A binder for this site on methyltransferase type 11 has to cover exposed aromatic and aliphatic side chains while also accommodating the arginines and bare loop backbone beside them. All structures and binding effects described here are computed, and none has been measured.

Target sequence: MTREELQQQVEAIRWFHQIPLGQGVITPGVDDTRAKLRRLRLPDSFAGQTVLDIGAWDGFFSFEAERRGAARVLATDSFSWSGAGWGRKAGFELARRVLNSRVEDRELDVLAISPETIGTFDVVFFLGVLYHMRHPLLALEKVASVTKRQLILETRVDLLGCRAPAMAFYVGDELNADATNWWAPNVAGLRDMLHAVGFKTVRVVARPPSWFTRLRRAVQHGRFSWRHFQRGRVAVHAWKE

Starting binder: MITVDEVLEEVKEVLKNHELTVIEKDDKKKTLKVVVKIDGKYYLLHFEIDGDDVYPTVEEVKGPKQ

A model of the two together, with the target as the first chain:
């Protein structure tokens, strides 16, 4: 396939991820995928391990796990791959073909995940999904049930001024082009939910912006921004052992 | 460990162009309350400090007593 033919196929697709496809072509996803990759602090190698990518979207992190030597990678999604969700599976399919990837796929809702439906995996990715779940604790129970060793989770957080474990509930806050946002925990809430579903150790690897950075952003332009003051994103690693 | 004085100095720096009044400073409880005027409105900023973590909240208020 020529570079021009590849570019034409890429341009016909609505991308979430920014995926290097070779020949200098990088998909024009809305996600700052390279920055997210850095923040996740993925292990350098997955050699000999199985990896599950829940909410795979266009598959960048599935292909990254394969590149890092995973023995098997399963990508699941329903929300962004189905006709009822975000774009289509076309981005994932084009990228897998062009990369000559062996990543497996299965269209499956998070709440249908279980050892009986897909087995269990050494490492599980749950990236940018939690706040779209109507039932976040149940979703985490399903995720935990298929995680043998390590979960890598990235999510929006809210209520950063609250010390107690808490969840923000969203009504009418649907400005995300890809999904309805239902819930976001604060960091304490996320940690406690992960412990409650069976993870013994939880480590924050990417913190939300510092309190003084959030204050500075909240007062820019002569107005007070509640959004910048209380909200952020976090990435954690959680282990069964 | 973050001290109340360290938080206050950062707050003063960030809000140096705004009218700011310290309402409460409690070194034992590790809390700080300041009122700041932004765009004609008054906000109570309440900071709780726990080790190296700072938990800020905000509410709009009517402003200082005369």
């Amino acid at each position: 396939m020529t570079r021009e033919e590849l570019q034409q196929q890429v341009e016909a697709i609505r991308w979430f991820h920014q995926i290097p496809l070779g020949q200098g072509v990088i998909t024009p996803g809305v996600d700052d995928t390279r920055a997210k990759l850095r923040r996740l602090r993925l292990p350098d190698s997955f050699a000999g391990q199985t990896v599950l990518d829940i909410g795979a979207w266009d598959g960048f992190f599935s292909f990254e796990a394969e590149r890092r030597g995973a023995a098997r990678v399963l990508a699941t999604d329903s929300f962004s791959w189905s006709g009822a969700g975000w774009g289509r599976k076309a981005g994932f399919e084009l990228a897998r073909r062009v990369l000559n990837s062996r990543v497996e796929d299965r269209e499956l809702d998070v709440l249908a995940i279980s050892p009986e439906t897909i087995g269990t995996f050494d490492v599980v990715f749950f990236l940018g999904v939690l706040y779209h779940m109507r039932h976040p604790l149940l979703a985490l129970e399903k995720v935990a049930s298929v995680t043998k060793r390590q979960l890598i989770l990235e999510t929006r957080v809210d209520l950063l001024g609250c010390r107690a474990p808490a969840m923000a509930f969203y009504v009418g806050d649907e400005l995300n082009a890809d999904a309805t946002n239902w819930w976001a925990p604060n960091v304490a809430g996320l940690r406690d939910m992960l412990h409650a579903v069976g993870f013994k150790t939880v480590r924050v690897v990417a913190r939300p912006p510092s309190w003084f950075t959030r204050l500075r952003r909240a007062v820019q332009h002569g107005r007070f921004s509640w959004r910048h003051f209380q909200r952020g994103r976090v990435a954690v690693h959680a282990w069964k052992e | 460990m973050i001290t109340v004085d360290e938080v206050l100095e950062e707050v003063k720096e960030v809000l140096k162009n705004h009218e700011l009044t310290v309402i409460e400073k409690d070194d034992k409880k590790k809390t700080l309350k300041v009122v700041v005027k932004i765009d004609g409105k008054y906000y109570l900023l309440h900071f709780e400090i726990d080790g190296d973590d700072v938990y800020p909240t905000v509410e709009e208020v009517k402003g200082p007593k005369q």

Residues numbered up to 66 belong to the binder, and higher numbers to the target. The binder's first helix faces the target helix running from W211 to V219, while its strands reach the loops around R163 and F224. Each round mutates the parent sequence, meaning the best design so far.

## Round 1

V11I, I38Y and F47Y alter helical V11 and strand residue F47, both against W211, and strand residue I38, against R223. The predicted loss is large. I11 moves to L215, Y47 stays on W211, and Y38 hydrogen-bonds to the V219 backbone. Elsewhere, the E48–R163 salt bridge and V58–W226 contact disappear, so the added bulk may unsettle the fit.

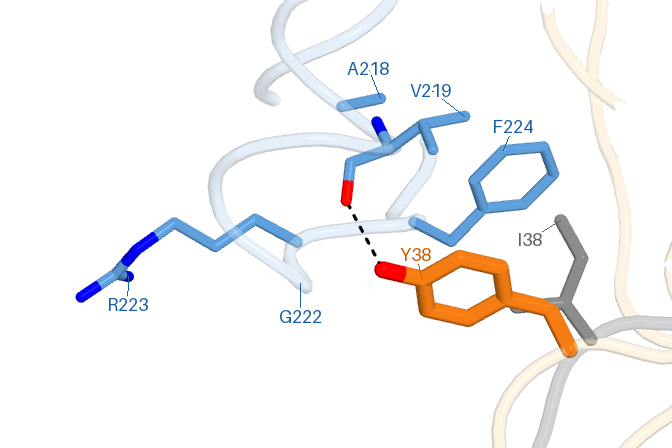
I38Y near V219, G222, R223 and F224, with the old side chain gray, the new one orange and target residues blue. In every panel, a dashed line is a polar contact in that particular model; the text follows the consensus of the predictions, so the two can differ.

## Round 2

L15Y changes a helix residue touching V219, E48M removes a salt bridge to R163, and Y55D replaces a ring lying across G161, C162 and R163. The variant is predicted to bind far worse. It has no reliable placement on the target, so any explanation is tentative, but aspartate seems a poor substitute for a broad aromatic surface.

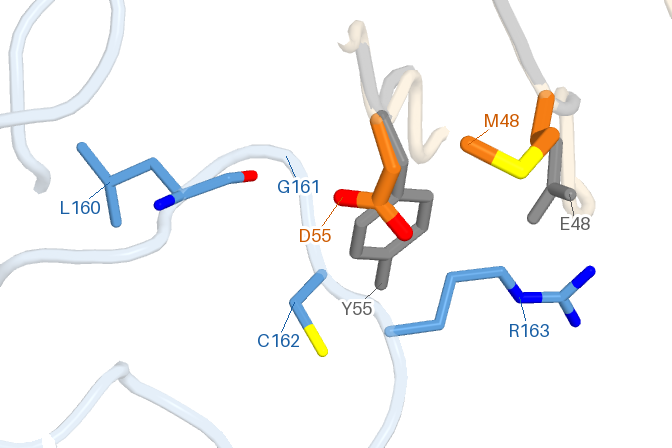
Y55D and E48M near G161, C162 and R163, overlaid on the parent's pose.

## Round 3

E48P alone replaces the strand 3 glutamate paired with R163. It is predicted to be harmful. P48 makes no lasting target contact. Besides removing the charge, proline lacks a backbone NH and may distort the strand.

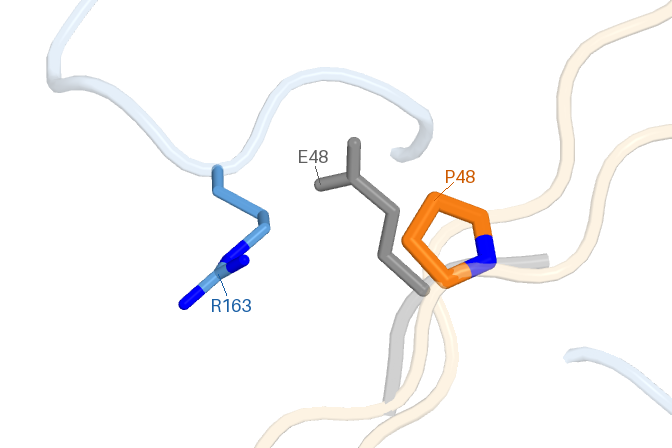
E48P beside R163.

## Round 4

L15V shortens the side chain on V219, F47Y adds a hydroxyl to the ring on W211, and E60F changes a strand residue with no stable target contact. Together they give a large predicted loss. V15 only grazes V219, Y47 keeps W211, and F60 finds no partner. F47Y recurs from round 1, suggesting that a hydroxyl suits this nonpolar spot poorly, although it is never tested alone.

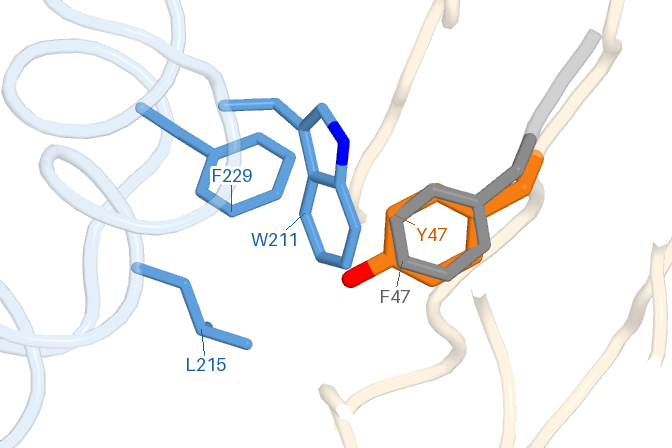
F47Y among W211, L215 and F229.

## Round 5

Y55F, P56A and T57N all lie in strand 4. Y55 covers G161 to R163, P56 touches W211 and F229 and hydrogen-bonds through its backbone to Q230, and T57 rests on G161. The variant is predicted to bind better and becomes the parent sequence.

F55 keeps the loop contacts, A56 retains F229 and Q230, and N57 adds hydrogen bonds to Q230 and the G161 backbone. These bonds may help, though the credit cannot be divided. The E48 salt bridge is lost, so it appears dispensable.

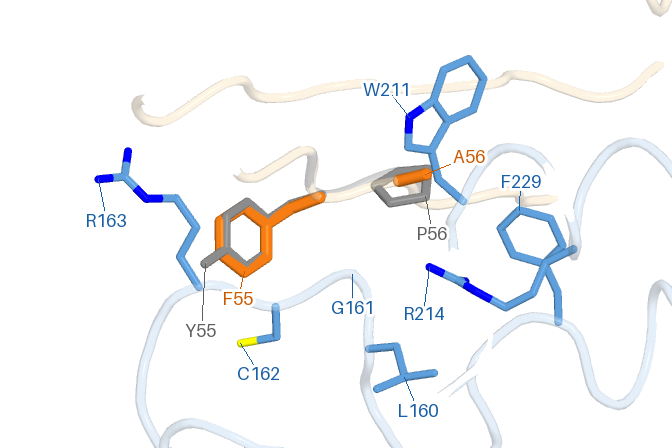
P56A and Y55F near G161, C162, R163, W211 and F229.

## Round 6

V4P, V14I and L15A lie in the first helix. V4 has no stable target contact, V14 meets F212, L215 and R216, and L15 now only brushes V219. The result is a predicted gain, and all three are carried forward. I14 extends its reach to V219, as does I38, while P4 and A15 stay clear of the target. Trimming position 15 may let these neighbours settle against the target helix.

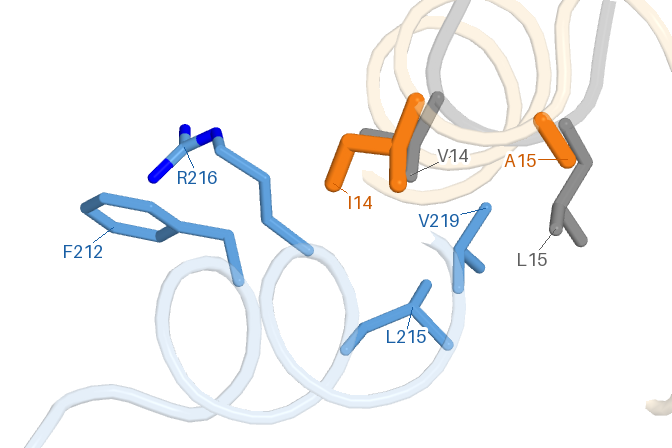
V14I and L15A facing F212, L215, R216 and V219.

## Round 7

K28E reverses a loop charge that makes no lasting target contact. I38L and V58A alter strand residues that both touch W226, with I38 also on V219 and V58 on F229. Predicted binding is far worse. L38 shifts to F224, and A58 meets F224 and F229. Both leave W226, and uncovering this tryptophan is a plausible cost.

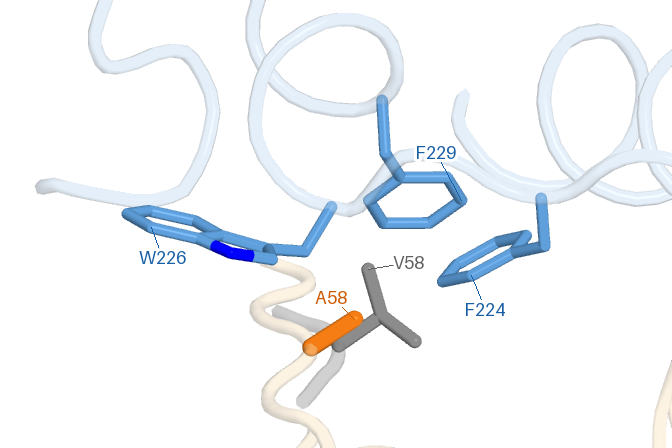
V58A near F224, W226 and F229.

## Round 8

I14T puts a hydroxyl against F212, L215, R216 and V219. L45M changes a strand residue on L215 and W226, and F55L removes the ring over G161 to R163. The set is predicted to be very harmful. T14 loses F212, M45 trades W226 for F224, and L55 holds only R163. The E48 salt bridge returns but apparently cannot offset the poorer packing.

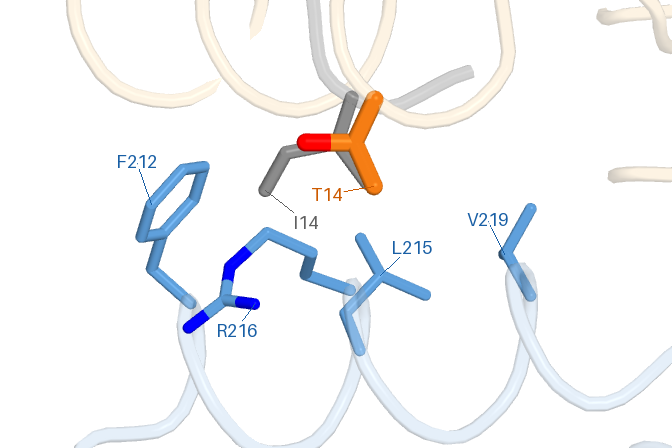
I14T facing F212, L215, R216 and V219.

## Round 9

E48Q and I49E change strand residues at the fringe of R163, while N57Y replaces the amide bonded to G161 and Q230. A large predicted loss follows. Q48 and E49 have no stable target contact, and Y57 only skims its predecessor's partners. The missing hydrogen bonds are one likely contributor.

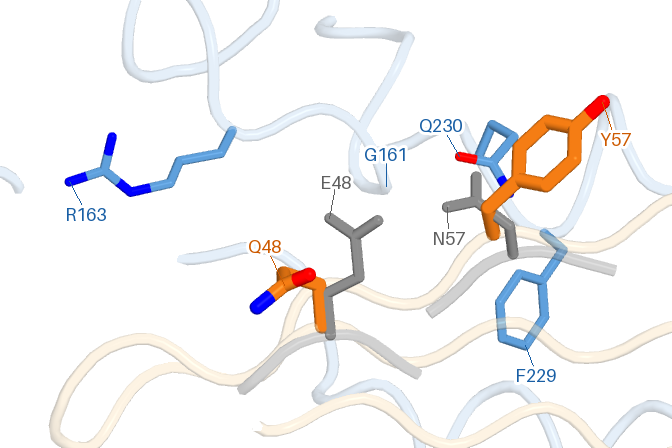
N57Y and E48Q near G161, R163 and Q230.

## Round 10

E10D shortens a helix residue on W211, L45E puts a charge against L215 and W226, and N57S shortens the partner of G161 and Q230. This variant is predicted to bind worse. D10 touches W211 and F212, E45 loses W226, and S57 forms neither hydrogen bond. A carboxylate in the nonpolar patch probably adds to the cost, since it must shed water without an opposite charge to meet.

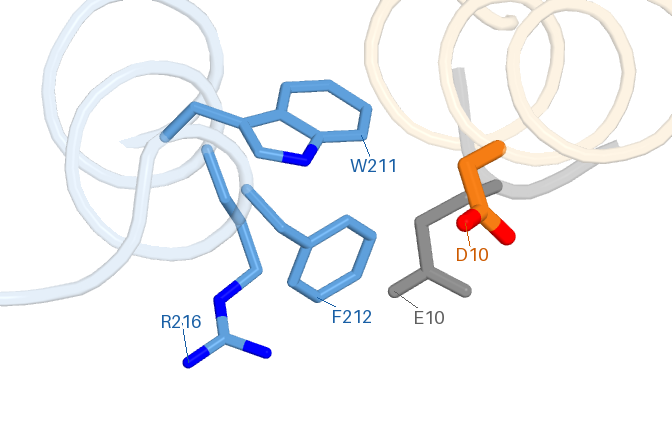
E10D near W211, F212 and R216.

## Round 11

I38D replaces a side chain on V219 and W226, I49D changes one that grazes R163, and D50R reverses a charge resting on R163. The predicted loss is large. No dependable bound structure emerges, but a charge in the nonpolar patch and repulsion between arginines are both plausible causes.

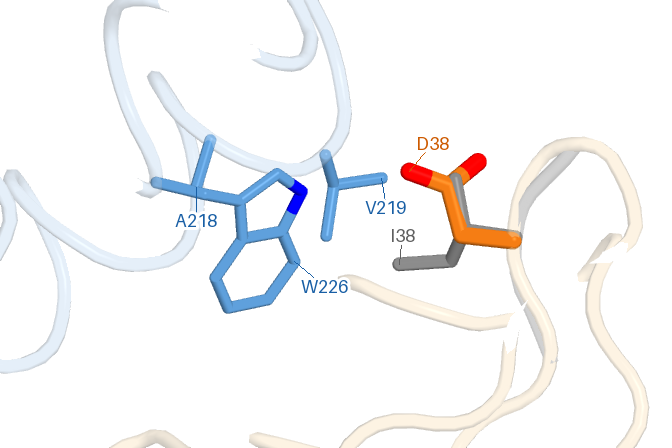
I38D near A218, V219 and W226, overlaid on the parent's pose.

## Round 12

E10G alone removes a helical side chain lying on W211. It is predicted to be helpful and joins the parent sequence. G10 only brushes W211 and F212, and the binder shifts. I38 exchanges W226 for R223 and F224, Y43 reaches F224, and V11 leaves W211 and L215. Glycine usually destabilizes helices, so the benefit may come from clearing a bulky, charged group away from the target's rings.

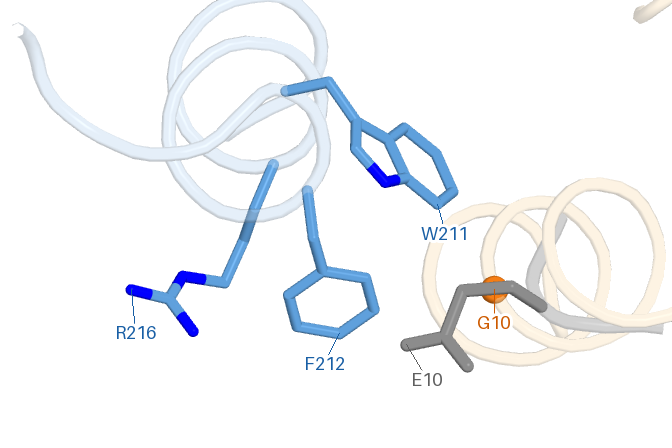
E10G near W211, F212 and R216.

## Round 13

F55Y, A56P and V58A alter strand 4. F55 covers G161 to R163, and V58 touches F224 and W226. A56 sits on W226 and F229 and now makes a backbone-to-backbone hydrogen bond with G161. The variant is predicted to bind worse. Y55 loses C162, A58 keeps its partners and adds F229, and P56 returns to W211 and Q230. The G161 bond disappears, perhaps because proline has no NH to donate.

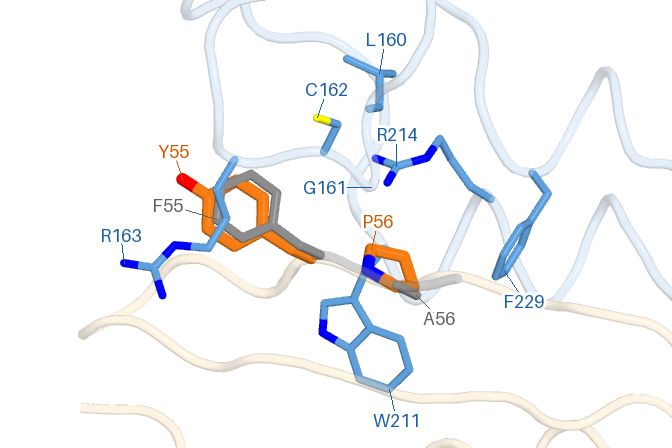
A56P and F55Y near G161, C162, R163, W211 and F229.

## Round 14

I14V trims the residue on F212, L215, R216 and V219. D39T changes a loop residue grazing G222, and Y43F removes a hydroxyl from the ring on F224. The set is predicted to be harmless but no improvement, so the parent sequence stays. V14 and F43 keep their contacts and T39 remains peripheral, suggesting that these conservative nonpolar swaps are tolerated.

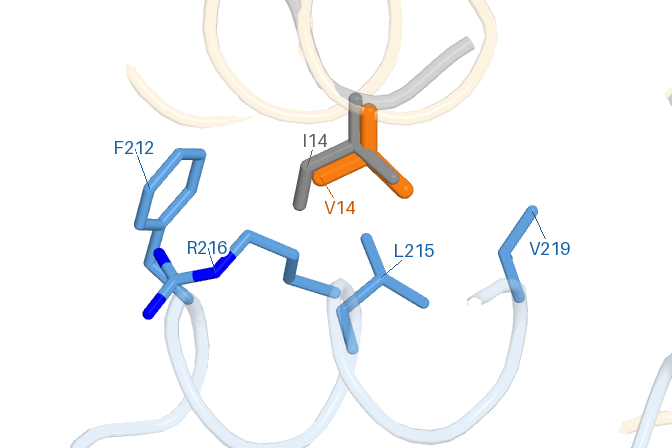
I14V facing F212, L215, R216 and V219.

## Round 15

E9K changes a helix residue without a stable target contact. F55Y and A56P again alter the ring over G161 to R163 and the alanine bonded to G161. The outcome is a predicted loss. K9 finds no partner and Y55 keeps its loop contacts, but P56 again gives up G161 and W226, and L45 also leaves W226. With round 13, this implicates the shared pair, and the contacts point more toward proline.

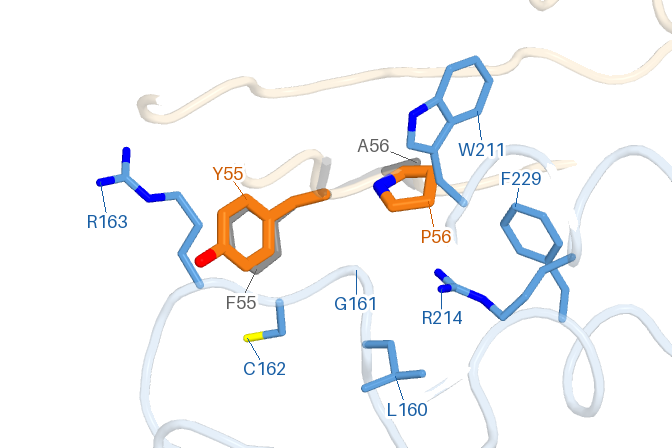
A56P and F55Y beside the G161 to R163 loop, W211 and F229.

## The resulting design

The best design comes from round 12 and carries V4P, E10G, V14I, L15A, Y55F, P56A and T57N. It is predicted to bind far better than the starting binder, with a confidently modelled interface.

Final sequence: MITPDEVLEGVKEIAKNHELTVIEKDDKKKTLKVVVKIDGKYYLLHFEIDGDDVFANVEEVKGPKQ

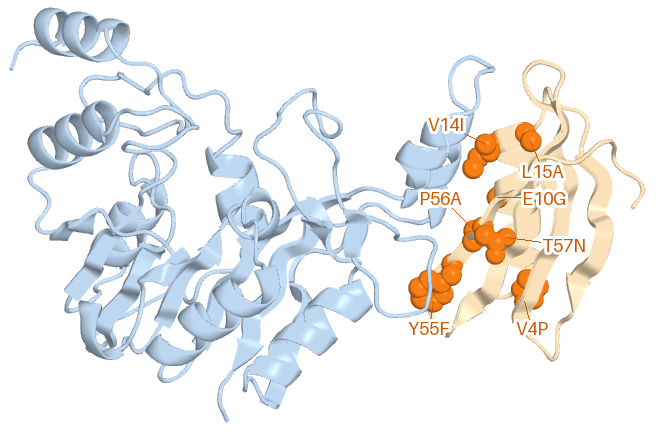
The final complex, with the target pale blue, the binder pale orange and mutated side chains as orange spheres.

## What the target wants

The predictions favor a broad nonpolar face. Binder V7 and V54 meet W211, isoleucine or valine at 14 covers F212 to V219, and F47 rests on L215. I38, an aromatic ring at 43, L45 and V58 cover the patch formed by V219, F224 and W226. Position 10 fares best without a side chain, and alanine suffices at 15.

At the G161 to R163 loop, the models favor phenylalanine at 55, alanine at 56 for its backbone bond to G161, and D50 paired with R163. Asparagine at 57 is also retained, though its hydrogen bonds are not among the final contacts.

The predictions disfavor proline at 48 and, less certainly, at 56. Charges at 38 or 45, hydroxyls at 14 or 47, a nonaromatic residue at 55 and arginine at 50 also seem best avoided, although each is tested only alongside other mutations.